# Side-chain replacements in a minibinder for a BON domain-containing protein

The target was a BON domain-containing protein from an Anaerolineae bacterium.

Target sequence: MRTGPTGTFVADRQRRSRRCRNVWSKESMAERDDAELTAAVLAALRRNTFLRPLAIDVVVDDGVVTLSGSVESELIRQTAEREVRLIEGVKDVQNMLTVMGAESSSRSDEEIEREVREAMAADPTIDPGHFHVRSQFGRVIITGTAESYEEQESAIAAAKRVPGVEEVEDRIEVSIPMISEERES

Starting binder sequence: SDEEAEEAYLRRLDRELYNLQKRLYREFRRAAREAGGPPTDEEVREFLRNLRESGAELRQEMLEDYRAERQ

This is the structural model for those sequences.
Amino acid sequence: MRTGPTGTFVADRQRRSRRCRNVWSKESMAERDDAELTAAVLAALRRNTFLRPLAIDVVVDDGVVTLSGSVESELIRQTAEREVRLIEGVKDVQNMLTVMGAESSSRSDEEIEREVREAMAADPTIDPGHFHVRSQFGRVIITGTAESYEEQESAIAAAKRVPGVEEVEDRIEVSIPMISEERES
Amino acid sequence: SDEEAEEAYLRRLDRELYNLQKRLYREFRRAAREAGGPPTDEEVREFLRNLRESGAELRQEMLEDYRAERQ
């Protein structure tokens, strides 16, 4: 029969709680263990699409989370801090992440599409009206109907020359009346 | 003006976000090649959709924080 004044359980087993009592005797009784917070922080960073691939070092001391390492942008640095501050039990965040040299300006998908269309228009072997151009994060997709294999190849080559194009997906059909019936599968 | 400042912030945010999304897509394709082959069309579509959705969420969160700081 044991009645702990602030026991974490009824009928406490002294063997089980001996180390826990020393840890909590002078500090907060309701706060999360730093180990539990560390796990929660790591899980939160892993759940975020933009943070998951990063090697961010995490140290938790009395509910204060220190983030360190190198990241590519201020956006990432701020995102990591935001995610951690949302975690229950976090008292404060010391953001020691450093931003490495930023990449020079990058082209948007709209700029890539425009420049590809311009490159096609500059090539006299290409009728740009035959093609539709879309870019998804530098993956350029070309659709439409070319009147020759030369035009098809020229359109693809024009797209590949544009800065920021990472990949070209060829969805061009070639309409050659004397050959189309023989072109199977 | 406050509108001009917010528009400038959004342009910078959109540019940085696009750069992150583009790098993540490039890394996705590299990892697939190292794992033995290109990803399927379905895997690519799902990855790109998740990338756009996550980007839209991050964009909204950052805009809300920006506006809260200005009040």

All structures and binding changes here were predicted by computer, not measured in the lab.

## L58E

Leu58, on the binder's second helix, rested against the target's Phe50, Leu75 and Thr79. The modeled replacement, L58E, appeared to impair binding. The mutant could not be placed reliably on the target, plausibly because a charged carboxylate is costly to bury on such a greasy surface. The starting design remained the parent sequence.

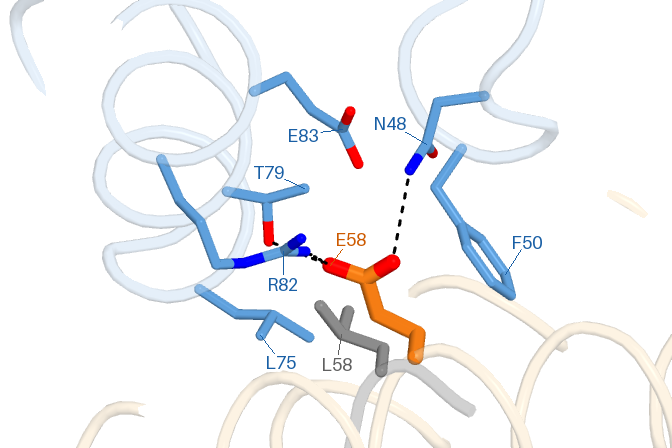
L58E near the target's Phe50, Leu75 and Thr79, with the old side chain in gray, the new one in orange and target residues in blue. Only one of the repeated predictions is pictured each time, with dashes for its possible hydrogen bonds; the discussion ignores those that don't recur across predictions.

## E16G+S54K

Glu16, on the binder's first helix, touched the target's Leu75 and hydrogen-bonded to its backbone. Ser54, on the second, hydrogen-bonded to the target's Thr49 and touched Phe50. By prediction, E16G+S54K probably weakened binding, and it was dropped. No dependable complex emerged. Glycine may have loosened the helix, or lysine may have crowded a site suited to serine.

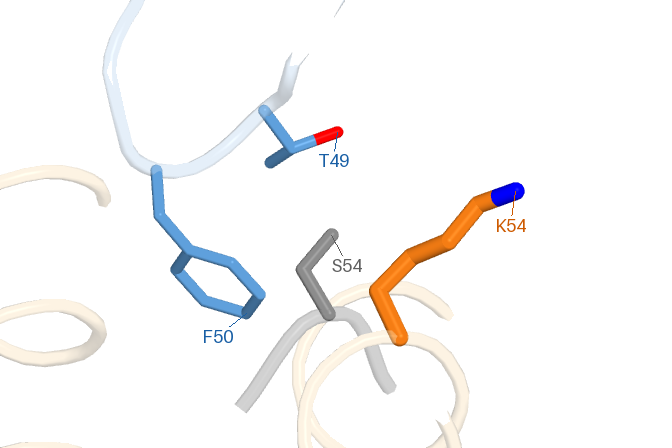
S54K beside the target's Thr49 and Phe50.

## L20K+Q21L

In the binder's first helix, Leu20 lay among the target's Phe50, Glu72, Leu75 and Ile76, while Gln21 touched its Phe50 and Phe137. For predicted binding, L20K+Q21L was highly detrimental, and the parent sequence stood. The mutant's placement was uncertain. A charge among mostly nonpolar neighbors is a likely culprit, though losing the glutamine could also have mattered.

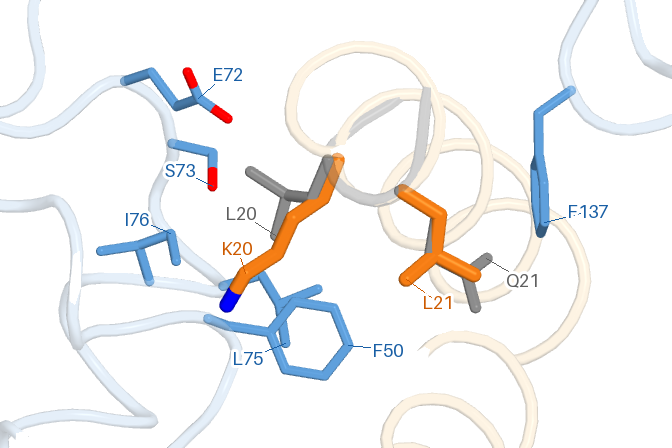
L20K+Q21L overlaid on the parent's pose, near the target's Phe50, Leu75, Ile76 and Phe137.

## E16M+D65S

The binder's Glu16 bonded to the backbone of the target's Leu75, and Asp65, on the second helix, formed a salt bridge with the target's Arg82. The computed interaction of E16M+D65S lost strength against the parent sequence, which was kept. There was no trustworthy structure to inspect, but each replacement removed a carboxylate that had a partner, so either could have been responsible.

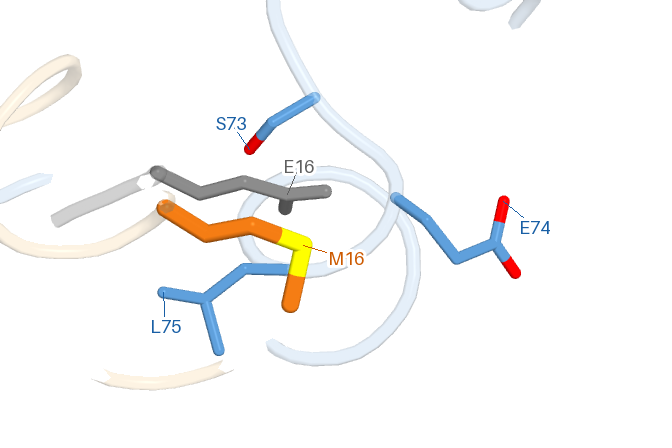
E16M beside the target's Ser73, Glu74 and Leu75.

## E16I+Q21N

This mutant changed the binder's Glu16, next to the target's Leu75, and Gln21, which reached the target's Phe50 and Phe137. Swapping in E16I+Q21N was predicted to leave a much weaker binder, so neither replacement was retained. The binding arrangement was unresolved. Isoleucine's side chain cannot hydrogen-bond, asparagine has less reach than glutamine, and both suit helices less well than the originals, any of which might have contributed.

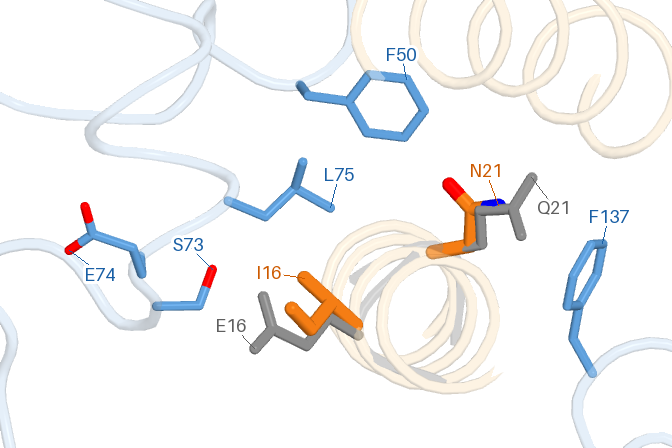
E16I+Q21N overlaid on the parent's pose, with the target's Phe50, Leu75 and Phe137.

## R23D

Arg23, on the binder's first helix, made a salt bridge with the target's Glu72. When modeled, R23D appeared to weaken binding, and arginine stayed. The mutant found no convincing position on the target, presumably because an attraction had become a repulsion between two acids.

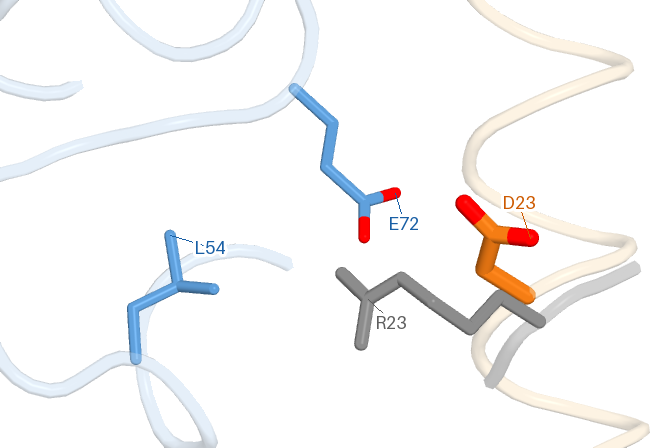
R23D near the target's Leu54 and Glu72.

## E16D+R29W

Along the binder's first helix, Glu16 held the backbone of the target's Leu75, and Arg29 paired with the target's Glu167. According to the prediction, E16D+R29W probably improved binding greatly, and this mutant became the parent sequence.

Asp16 kept the backbone hydrogen bond and also touched the target's Ser73, while Trp29 gave up the salt bridge to lie against the target's Arg139. Elsewhere, the binder's Lys22 gained a salt bridge to the target's Glu166, and its Tyr25 a hydrogen bond to the target's Gln136, although some contact with the target's Thr49 and Phe50 was lost. The shorter acid may have fitted more snugly, and an indole ring is a good partner for arginine, but neither replacement was tested alone.

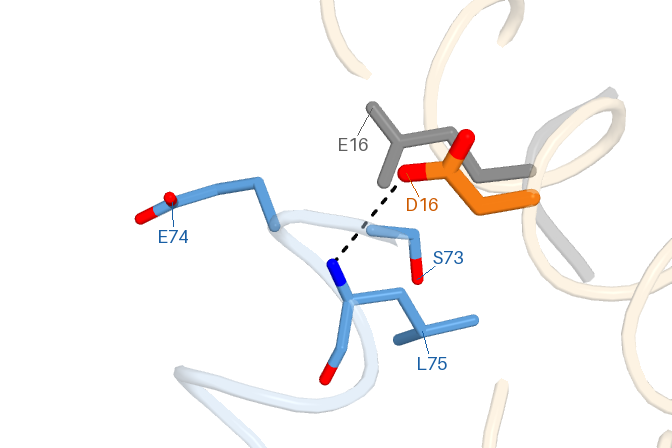
E16D beside the target's Ser73, Glu74 and Leu75.

## R52F+E61Q

On the binder's second helix, Arg52 leaned on the target's Phe137, and Glu61 formed a salt bridge with the target's Arg82 while sitting near its like-charged Glu83. For modeled binding, R52F+E61Q was detrimental, and it was set aside.

Phe52 still met Phe137, and Gln61 hydrogen-bonded to Arg82. The binder's Arg15 gained a salt bridge to the target's Glu103, but the binder's Tyr18 lost contacts along the target's Arg107 to Asp109. Giving up the charge pair at position 61 may have outweighed any relief from repulsion, though R52F could account for the decline too.

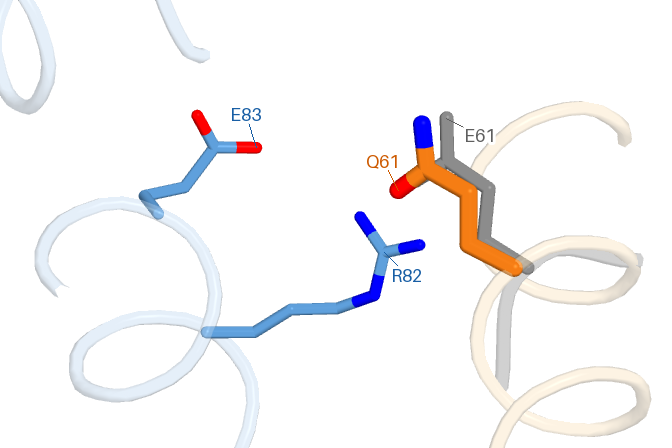
E61Q next to the target's Arg82 and Glu83.

## Y18R

Tyr18, on the binder's first helix, nestled among the target's Arg107, Ser108, Asp109 and Phe137, hydrogen-bonding to both the side chain and backbone of Asp109. The predicted interaction of Y18R was far weaker than that of the parent sequence, so tyrosine stayed.

Arg18 bonded to the target's Ser106 instead, leaving Asp109 and Phe137, and the binder's Lys22 lost its hold on the target's Gly164 and Glu166. The site seemed to need a rigid ring tipped with a hydroxyl more than a charge to complement Asp109.

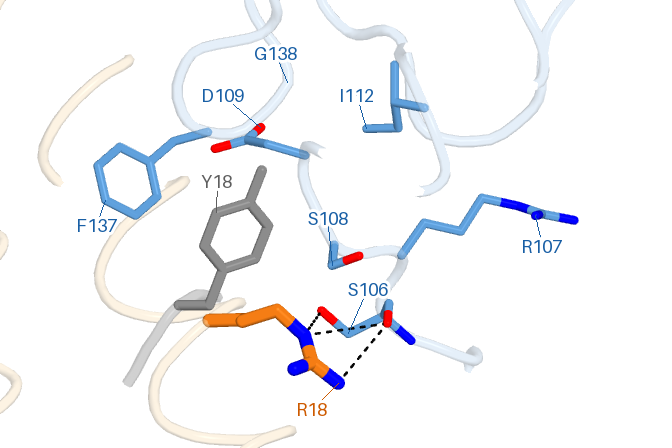
Y18R among the target's Ser106, Ser108, Asp109 and Phe137.

## R12M+R52F

Arg12, on the binder's first helix, had no lasting contact with the target, whereas the binder's Arg52 touched the target's Phe137. Swapping in R12M+R52F was expected to give a much weaker binder, and the pair was discarded.

Met12 likewise found no steady partner, and Phe52 stayed on Phe137. The binder's Arg15 and Tyr18 lost contacts with the target's loop from Ser106 to Ser108. Contacts at the replaced positions did not explain so large a drop.

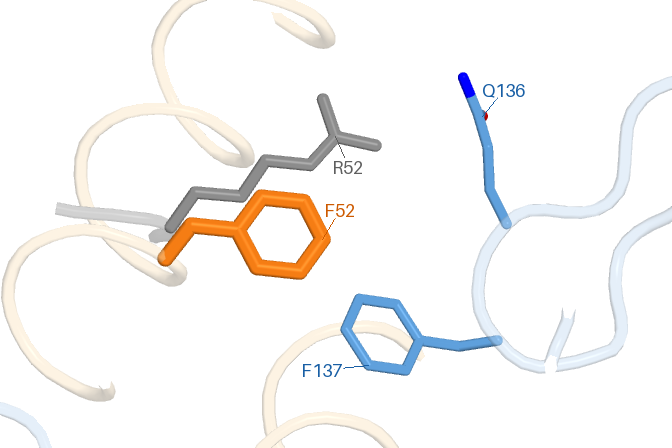
R52F, from the double mutant, beside the target's Gln136 and Phe137.

## R52F

Here the binder's Arg52, which lay against the target's Phe137, was replaced alone. In the model, R52F appeared to impair binding, leaving the parent sequence unchanged.

The two rings touched, but the binder's Arg15 and Tyr18 again lost contacts. Arginine's positive charge may suit the face of Phe137 better than another ring does. The decline was milder than with R12M+R52F, suggesting that R12M had carried a cost of its own.

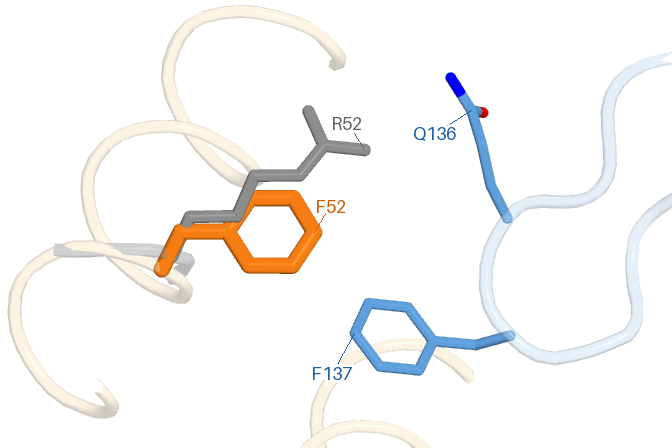
R52F alone, with the target's Gln136 and Phe137.

## R52Q

This mutant put a neutral amide in place of the binder's Arg52, the neighbor of the target's Phe137. By prediction, R52Q probably reduced binding, and it was not kept.

Gln52 only grazed Phe137, and the binder's Arg15, Tyr18 and Lys22 lost contacts as well. With both phenylalanine and glutamine falling short, arginine's combination of reach and charge seemed to matter.

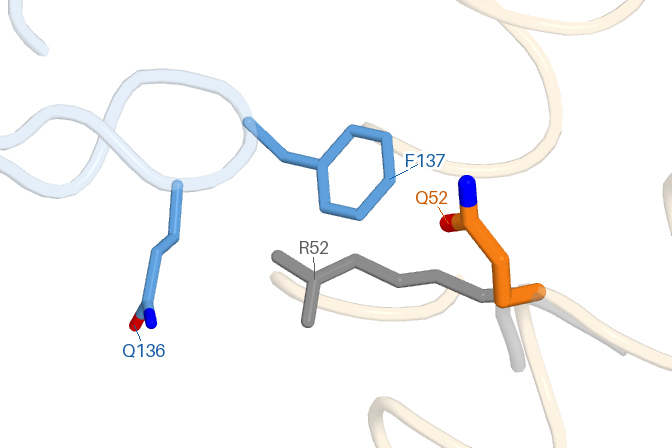
R52Q near the target's Gln136 and Phe137.

## L20A

In the parent sequence, Leu20 contacted the target's Phe50, Leu75 and Ile76. For predicted binding, L20A was beneficial, and it joined E16D+R29W in the parent sequence.

Ala20 still touched Phe50, and its backbone now hydrogen-bonded to the target's Glu72. The binder's Arg23 also reached the target's Leu54 and bonded to the backbone of Phe50. A smaller side chain may have let the helix settle closer, which would also fit the poor showing of the mutant with a long lysine here.

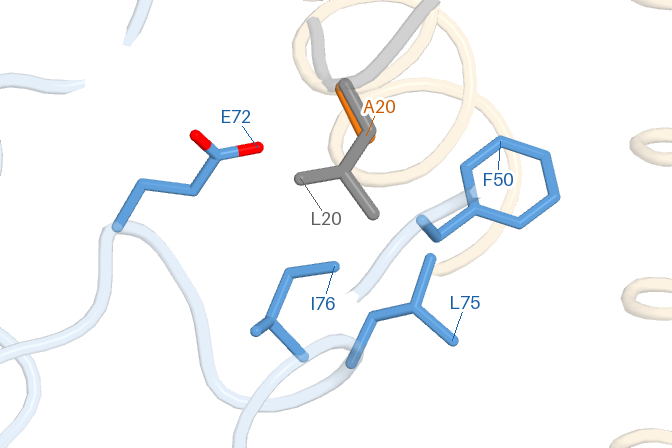
L20A among the target's Phe50, Glu72, Leu75 and Ile76.

## L13I+R23F

On the binder's first helix, Leu13 touched the target's Leu75, while Arg23 engaged the target's Glu72, Leu54 and Phe50 backbone. The modeled interaction of L13I+R23F lost strength against the parent sequence, which was retained.

Ile13 still met Leu75. Phe23 rested on the target's Pro53 and Glu72 without arginine's salt bridge or hydrogen bond, and the binder's Ala20 and Lys22 lost hydrogen bonds too. Together with R23D, this pointed to a need for arginine's polar contacts, though L13I may have contributed.

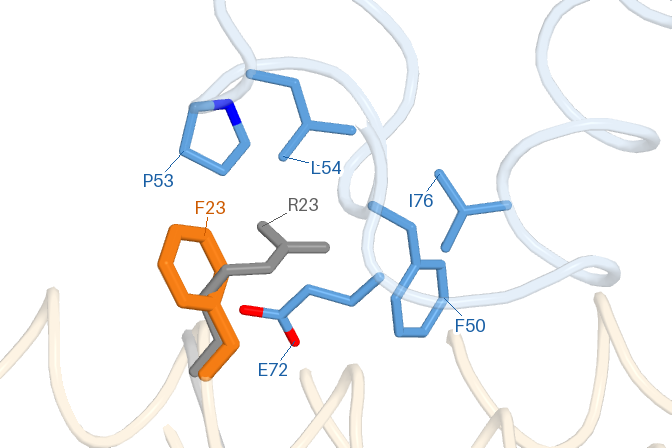
R23F near the target's Phe50, Pro53, Leu54 and Glu72.

## Y25K

Tyr25, on the binder's first helix, hydrogen-bonded to the target's Gln136 and lay against its Phe137 and Arg139. Swapping in Y25K was predicted to leave a far weaker binder, and tyrosine was kept. No reliable complex was obtained. Lysine probably sacrificed the ring's broad contact while bringing a positive charge toward Arg139.

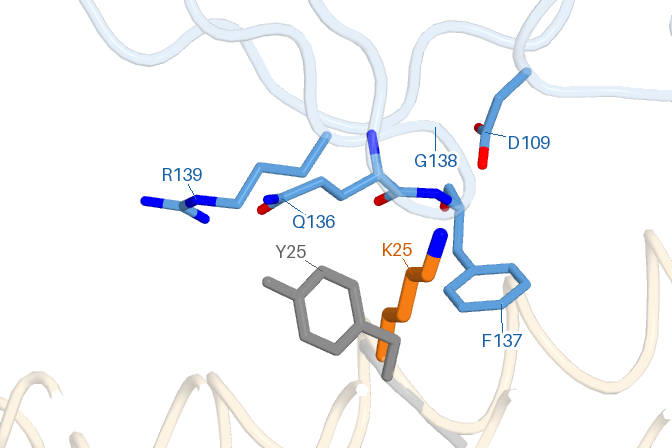
Y25K overlaid on the parent's pose, with the target's Gln136, Phe137 and Arg139.

## E16D+L20A+R29W

The best design carried E16D+L20A+R29W. Its interface was modeled with confidence, and its predicted binding was far better than that of the starting design.

Final binder sequence: SDEEAEEAYLRRLDRDLYNAQKRLYREFWRAAREAGGPPTDEEVREFLRNLRESGAELRQEMLEDYRAERQ

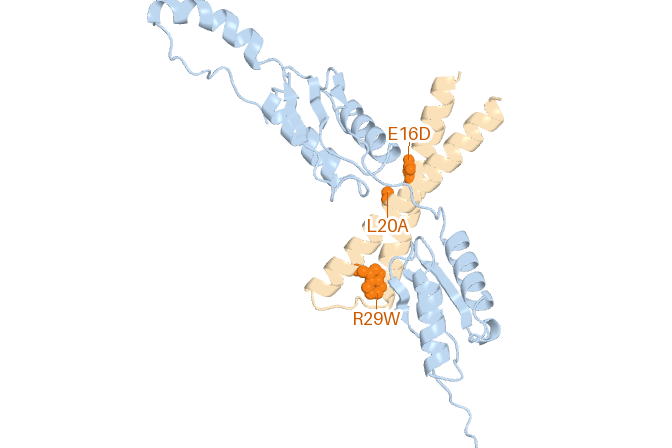
The whole complex, with the target in pale blue, the binder in pale orange and the side chains of E16D+L20A+R29W as orange spheres.

The predictions favored a binder that covered the target's Phe50, Leu75 and Phe137. Nonpolar side chains at the binder's Leu13, Leu17, Leu24, Leu58 and Met62 covered the patch around the first two, with a small alanine preferred at position 20. Around Phe137, the binder did best with hydrogen-bonding rings at Tyr18 and Tyr25 and a long cation at Arg52, supported by Leu48 and Leu51.

Matched charges bordered these patches: the binder's Arg23 faced the target's Glu72, its Lys22 and Arg26 faced Glu166, and its Glu61 and Asp65 faced Arg82. A short acid at binder position 16 and tryptophan at 29 were favored as a pair. The predictions argued against an acid at position 23 or 58, against trading Tyr18 or Tyr25 for a flexible cation, and against phenylalanine or glutamine at 52.